Scientist: The site on this bacterial L,D-transpeptidase features a phenylalanine on a strand, near a loop bearing a pair of tyrosines. The binder is a nanobody, numbered sequentially rather than by an antibody scheme.

The target sequence is MGFLKDVIDKSYSKRVLFVNKKDQRLRLISQGKVYGEFYVTTARSGQTTISCDCKVGGKFRNIVLRGISRSYAKPVSYWIETTKYSYLFGVHDASWRKNFGTHRFLEDGSLGCINMHLKDIITVYNFVSPGDWFIIR

The starting nanobody is QVQLQESGGGLVQAGGSLRLSCAVSGITFSVERLYWYRQAPGKQRELVAIIASDGQTAYADSAKGRFTISRDNTKNTVYLQMDNLKPEDTAVYYCNAFWSDKYYWGQGTQVTVSS

Structure prediction before any mutation:
Amino acid sequence: MGFLKDVIDKSYSKRVLFVNKKDQRLRLISQGKVYGEFYVTTARSGQTTISCDCKVGGKFRNIVLRGISRSYAKPVSYWIETTKYSYLFGVHDASWRKNFGTHRFLEDGSLGCINMHLKDIITVYNFVSPGDWFIIR
Amino acid sequence: QVQLQESGGGLVQAGGSLRLSCAVSGITFSVERLYWYRQAPGKQRELVAIIASDGQTAYADSAKGRFTISRDNTKNTVYLQMDNLKPEDTAVYYCNAFWSDKYYWGQGTQVTVSS
């Protein structure tokens, strides 16, 4: 599988966290080489996981994500935010989800954020730093 | 010139409440996310709460249910309402904004919770 040239080119300046919504994969890239490939689940039909050429923002442990309605609350163990500031957006673990990376994500996907298995997000969290590339296509 | 100024800290007995404020000046108020952090003596600075421009919030697990972050765009101000305070909440509290690829920090306000 080939990667987009511009994503590979960016990996020579900083590490890249690359999410490809088409194949439901997150890839860690540095210096033109792939250091990890993981299953993700992005937004279901009617919701949006944005595309962006962003940066990694903050990295946080053990937080509760809330929506505008205070009835929505999702505790997560790892949160990696993008620099896209209009709303809370990034990658987190999803303990309620058993399967990741399937093409059924349009039916059972997330409400917008990028979900991944706990064991995988630990590796991603330890690989990236604030200011690294966070690319979503 | 961007400035963040915290206020509202002080000494309070356990079980009490405080409301922290952070006035933001010197930028177009298109800042999308605002943060509260805290740092206790001898500990690393830690996240307390986040608020995005659309009103979404996130809280450290230790603050869940006791602290509420809010913003008033007409006053360019972010708030942290802290209820049911405990001695372990004693720290310097900092507000933080990320705008135009830079982080801006306030000078901090001391919160001290006596048992």

How do they meet?

Colleague: Every structure and binding outcome here is computed, not measured. The binder's Tyr37, Leu47 and Ile50 gather around that phenylalanine, the target's Phe60. CDR2 runs along the target's Val64 to Arg66 and Ser86 to Leu88, while Arg33 and Tyr35 in CDR1 engage the target's Glu81.

Scientist: Evaluate the first step, phenylalanine in place of Ile50 in CDR2: better binder, worse, or equivalent?

Colleague: A far worse binder, by prediction. Ile50 rests against the target's Phe60, and with the mutation no reliable complex emerges. The ring may be too bulky, though there are no contacts to confirm that.

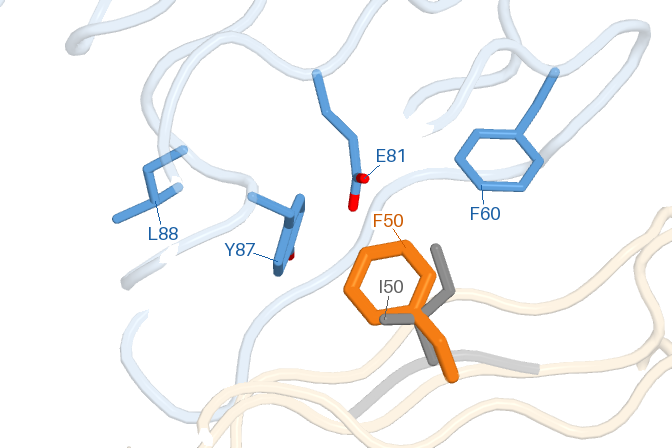
Phenylalanine in place of Ile50 near the target's Phe60, Glu81, Tyr87 and Leu88, with the old side chain gray, the new one orange and target residues blue. In every panel, a dashed line is a polar contact in that particular model; the text goes by what most predictions agree on, which may be fewer bonds.

Scientist: Classify histidine in place of Tyr103 in CDR3: affinity-enhancing, affinity-reducing, or neutral?

Colleague: Neutral, as modelled. The tyrosine only grazes the target's Gly57 and Gly58, and histidine finds no lasting partner, so there is probably little to lose. Tyr103 stays.

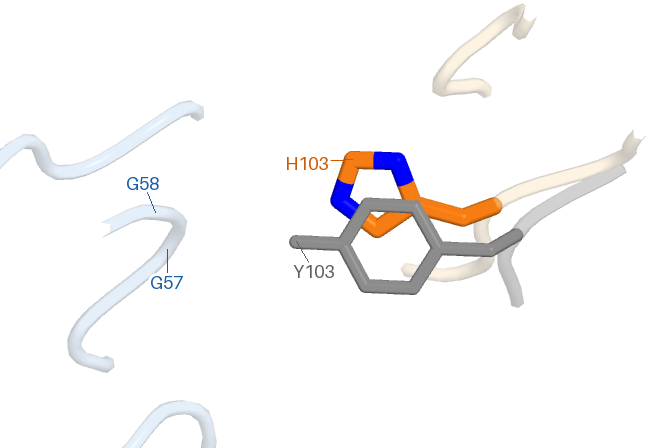
Histidine in place of Tyr103, with the target's Gly57 and Gly58.

Scientist: Does it bind better with glutamate in place of both Thr57 in CDR2 and Asp101 in CDR3?

Colleague: Yes, it is predicted to, and this becomes the best design so far. Glu57 keeps the backbone hydrogen bond to the target's Arg66 and adds a salt bridge to Arg70. Glu101, longer than the unengaged aspartate, reaches the target's Lys84. Either charge pair could account for the gain.

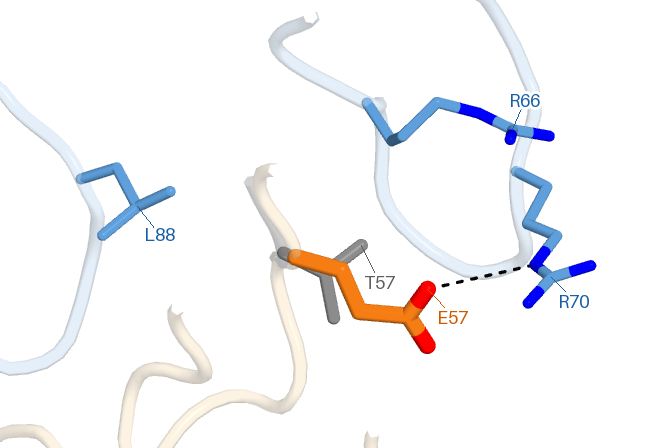
Glutamate in place of Thr57, with the target's Arg66, Arg70 and Leu88.

Scientist: How do you rate leucine in place of Ala52 with alanine in place of Ser53, both in CDR2?

Colleague: Far worse in predicted binding than the best design so far. Leucine touches the target's Tyr87 and Leu88, as Ala52 does, but Ala53 loses serine's hydrogen bonds to Ser86. The binder's Arg33, Tyr37 and Asp54 also lose contacts, suggesting a wider shift that either mutation could cause.

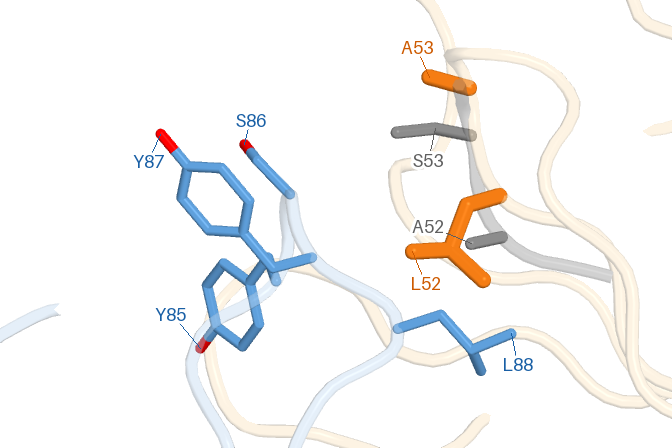
Leucine in place of Ala52 and alanine in place of Ser53, with the target's Tyr85 to Leu88.

Scientist: How would you class leucine in place of Ala52 with glutamine in place of Glu101?

Colleague: Strongly affinity-reducing, in the prediction. Uncharged Gln101 gives up the salt bridge to the target's Lys84. Leu52 touches Leu88 but no longer Tyr87, and its neighbours Ser53, Asp54 and Gln56 each lose a contact. Leucine may be pushing CDR2 away, though the lost charge could matter too.

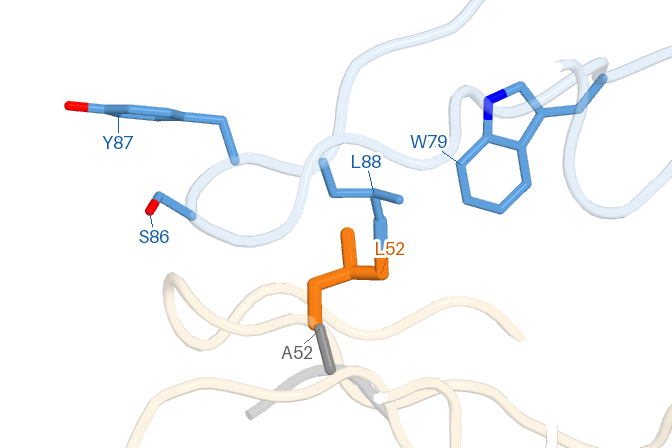
Leucine in place of Ala52, with the target's Trp79, Ser86, Tyr87 and Leu88.

Scientist: Is binding better with lysine in place of Ala58 and phenylalanine in place of Tyr59?

Colleague: No, it is expected to be far worse. These CDR2 residues lie along a target strand, Ala58 against Leu65, and Tyr59 against Arg66 with a backbone bond to Val64. The variant has no dependable placement. A long cationic side chain may fit poorly beside Leu65, but the missing hydroxyl cannot be excluded.

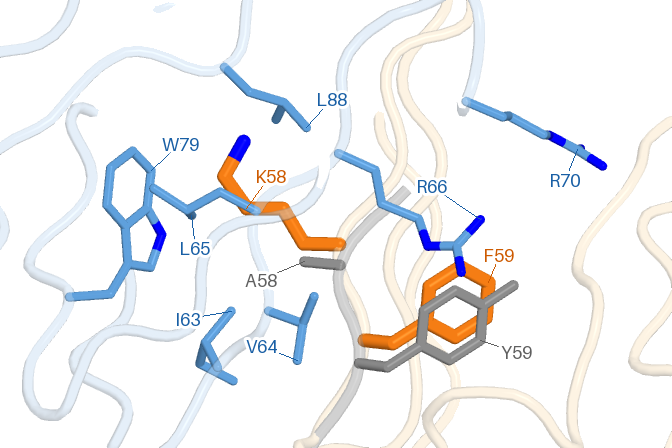
Lysine in place of Ala58 and phenylalanine in place of Tyr59, with the target's Ile63 to Arg66, Arg70, Trp79 and Leu88.

Scientist: Evaluate leucine in place of Ala52 with proline in place of Asp54.

Colleague: A worse binder, as computed. Asp54 lies against the target's Ile68 and Tyr87, whereas proline only skims Ile68 and Ser86. Leu52 again misses Tyr87, and the binder's Ser53 loses its bonds to Ser86. Leu52 is never tested alone, but its repeated losses suggest limited room.

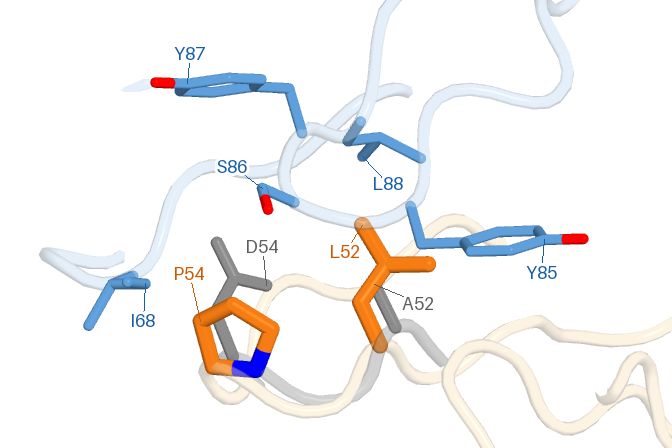
Leucine in place of Ala52 and proline in place of Asp54, with the target's Ile68 and Tyr85 to Leu88.

Scientist: Classify lysine in place of Glu32 in CDR1, together with tyrosine in place of Glu101.

Colleague: Predicted to be affinity-reducing. Position 32 goes from brushing the target's Tyr85 to leaning on Ser86. Tyr101 reaches the target's Lys55 but forfeits the Lys84 salt bridge. Both mutations make the binder more positive near that lysine, which may be the cost.

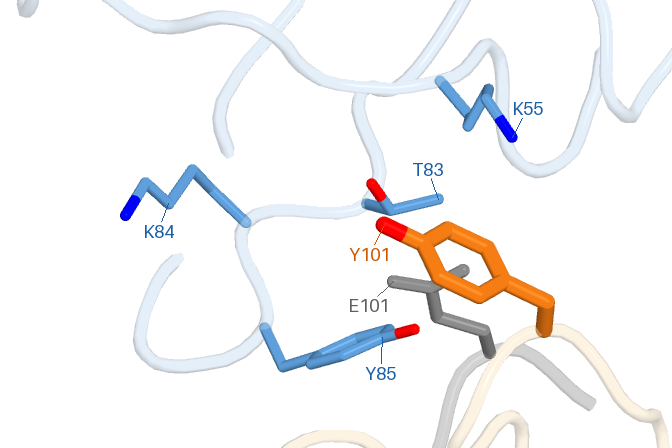
Tyrosine in place of Glu101, with the target's Lys55, Thr83, Lys84 and Tyr85.

Scientist: Does asparagine in place of Asp54 improve binding?

Colleague: Yes, the prediction is better, making this the best design so far. Asparagine keeps the contacts with the target's Ile68 and Tyr87, and a backbone hydrogen bond to Ser86 forms. Plausibly a neutral amide sits more easily than a charge against those largely nonpolar side chains.

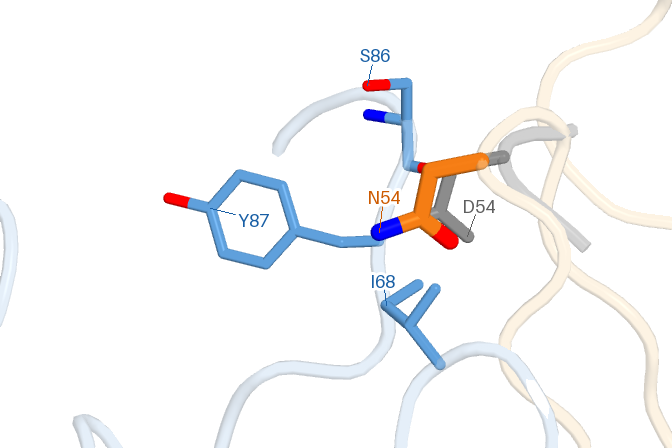
Asparagine in place of Asp54, with the target's Ile68, Ser86 and Tyr87.

Scientist: Better, worse or equivalent with leucine in place of both Ile50 and CDR3's Phe98?

Colleague: Equivalent in modelled binding, so neither is kept from this step. Leu50 trades the target's Phe60 for Leu88, and Leu98 meets Thr83 just as phenylalanine does. The binder's Arg33 gains a bond to the Tyr87 backbone, and its Tyr103 settles against Gly57. Gains and losses may cancel.

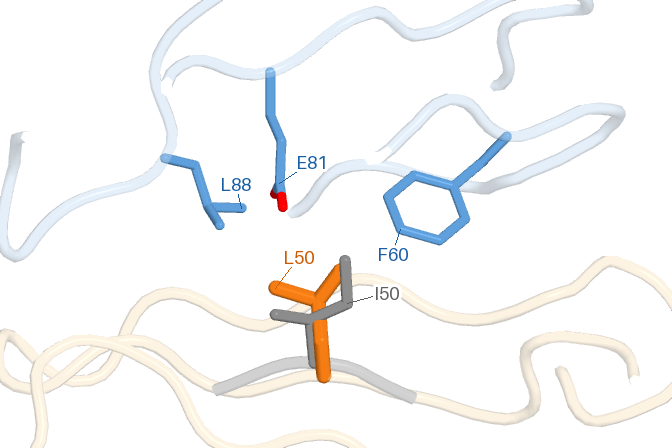
Leucine in place of Ile50, with the target's Phe60, Glu81 and Leu88.

Scientist: Where would you class asparagine in place of Ser53 with methionine in place of Gln56?

Colleague: As affinity-reducing, by prediction. Methionine keeps this CDR2 position against the target's Ile68 and Leu88, but lacks the amide that hydrogen-bonds to the Arg66 and Leu88 backbones. Asn53 retains the backbone pairing with Ser86 but not serine's additional bond, and Asn54 loses its own. The lost polar contacts are a likely cause.

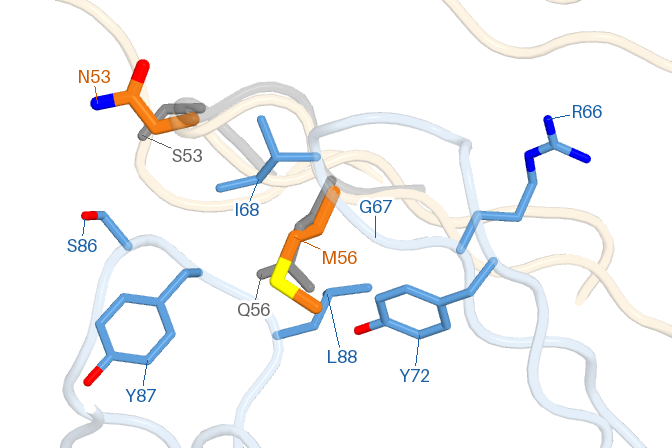
Methionine in place of Gln56 and asparagine in place of Ser53, with the target's Arg66 to Ile68, Tyr72 and Ser86 to Leu88.

Scientist: Does it bind better with leucine in place of both Ser53 and Phe98?

Colleague: Yes, as computed, and both enter the best design so far. Leu53 keeps the backbone pairing with the target's Ser86 and swaps the hydroxyl's bond for close packing, though Asn54's bond there disappears. Leu98 still meets Thr83. The Arg33 and Tyr103 gains seen earlier with Leu98 recur, hinting that the smaller side chain lets them settle, but neither mutation is isolated.

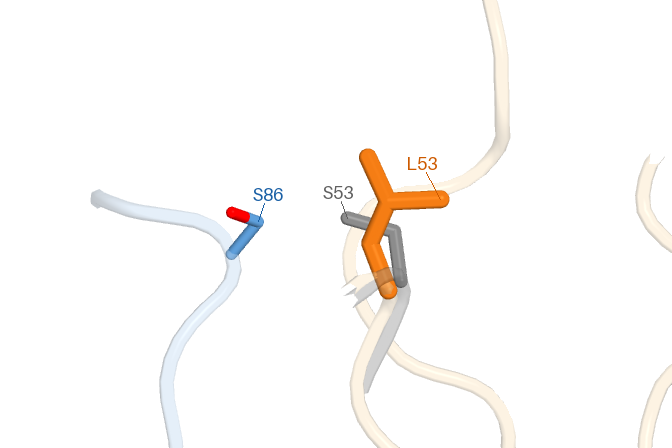
Leucine in place of Ser53, with the target's Ser86.

Scientist: Evaluate asparagine in place of Ser30 in CDR1.

Colleague: An equivalent binder, in the prediction, so Ser30 stays. Neither side chain holds on to the target. Asn54 regains its backbone bond to the target's Ser86 without evident benefit, so that bond alone may count for little.

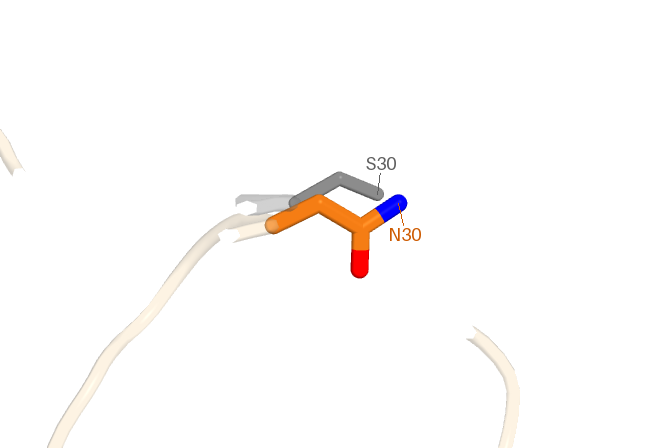
Asparagine in place of Ser30, with no target residue close enough to draw.

Scientist: Classify leucine in place of Glu32 with aspartate in place of Tyr35.

Colleague: Expected to be affinity-reducing. Leu32 drops the contact with the target's Ser86. Tyr35 touches Phe60 and hydrogen-bonds to Glu81, while aspartate does neither and brings a like charge toward that glutamate. The binder's Arg33 also loses its bonds to the Thr82, Tyr85 and Tyr87 backbones. I suspect Asp35 most, though the mutations come together.

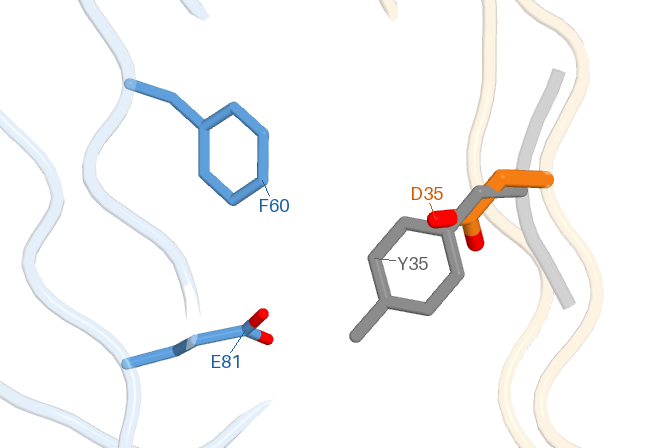
Aspartate in place of Tyr35, with the target's Phe60 and Glu81.

Scientist: Is binding better with glutamine in place of Leu53 and valine in place of Gln56?

Colleague: No, it is predicted to be worse. Gln53 makes the same contacts with the target's Ser86 as leucine. Valine still touches Ile68 and Leu88 but cannot supply glutamine's hydrogen bond to the Leu88 backbone. As with methionine, packing alone seems insufficient, although both variants also put an amide at position 53.

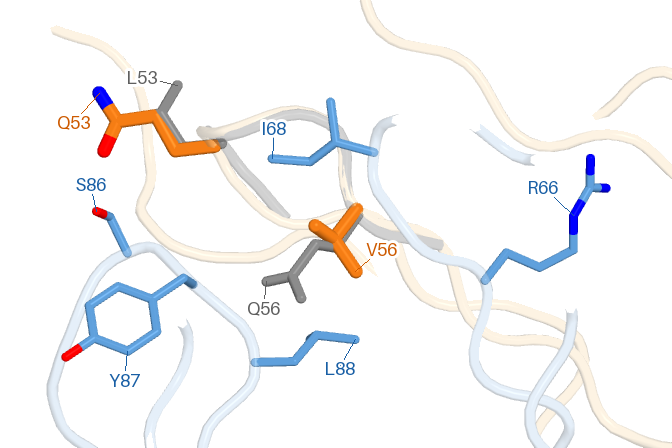
Valine in place of Gln56 and glutamine in place of Leu53, with the target's Arg66, Ile68 and Ser86 to Leu88.

Scientist: How do you rate histidine in place of Asn54?

Colleague: Equivalent, as modelled, so Asn54 stays. Histidine keeps the contact with the target's Tyr87 and adds Ser86, while the binder's Arg33 loses its Tyr87 bond. That fits the idea that this position is comfortable with an uncharged polar side chain.

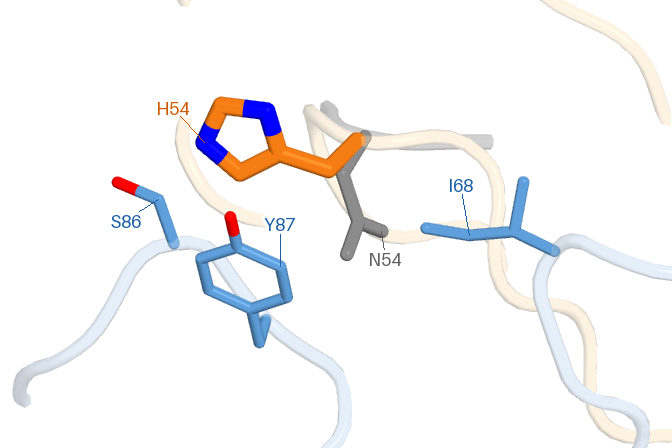
Histidine in place of Asn54, with the target's Ile68, Ser86 and Tyr87.

Scientist: Which design is best overall?

Colleague: The one carrying Leu53, Asn54, Glu57, Leu98 and Glu101. Its predicted binding is far better than the starting nanobody's, and its interface is modelled with confidence.

Its sequence is QVQLQESGGGLVQAGGSLRLSCAVSGITFSVERLYWYRQAPGKQRELVAIIALNGQEAYADSAKGRFTISRDNTKNTVYLQMDNLKPEDTAVYYCNALWSEKYYWGQGTQVTVSS

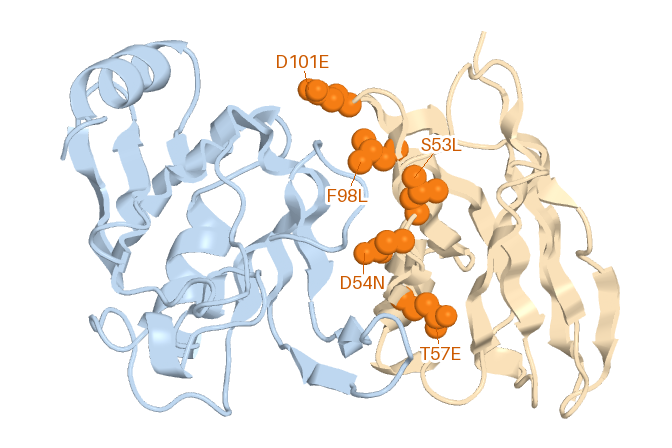
The whole final complex, with the target pale blue, the binder pale orange and side chains that differ from the start as orange spheres.

Scientist: So what does this target want from a binder?

Colleague: The predictions favor a hydrophobic cradle for the target's Phe60, made from Tyr35, Tyr37, Leu47 and an aliphatic residue at 50. Arg33 and Tyr35 supply partners for the target's Glu81. Along CDR2, they favor backbone pairing with the target's Val64, Arg66 and Ser86, alanines at 52 and 58, an uncharged polar residue at 54, and glutamine at 56 to combine packing with hydrogen bonding. Glutamates at 57 and 101 suit the target's Arg70 and Lys84, although Glu101 ends up resting against the lysine without a salt bridge. Leucines at 53 and 98 are favored as a pair.

The clearest thing to avoid is phenylalanine at 50. On the less certain evidence of paired mutations, the predictions also discourage bulk at 52 or 58, an acid at 35, a nonpolar side chain at 56, and giving up the negative charge at 101.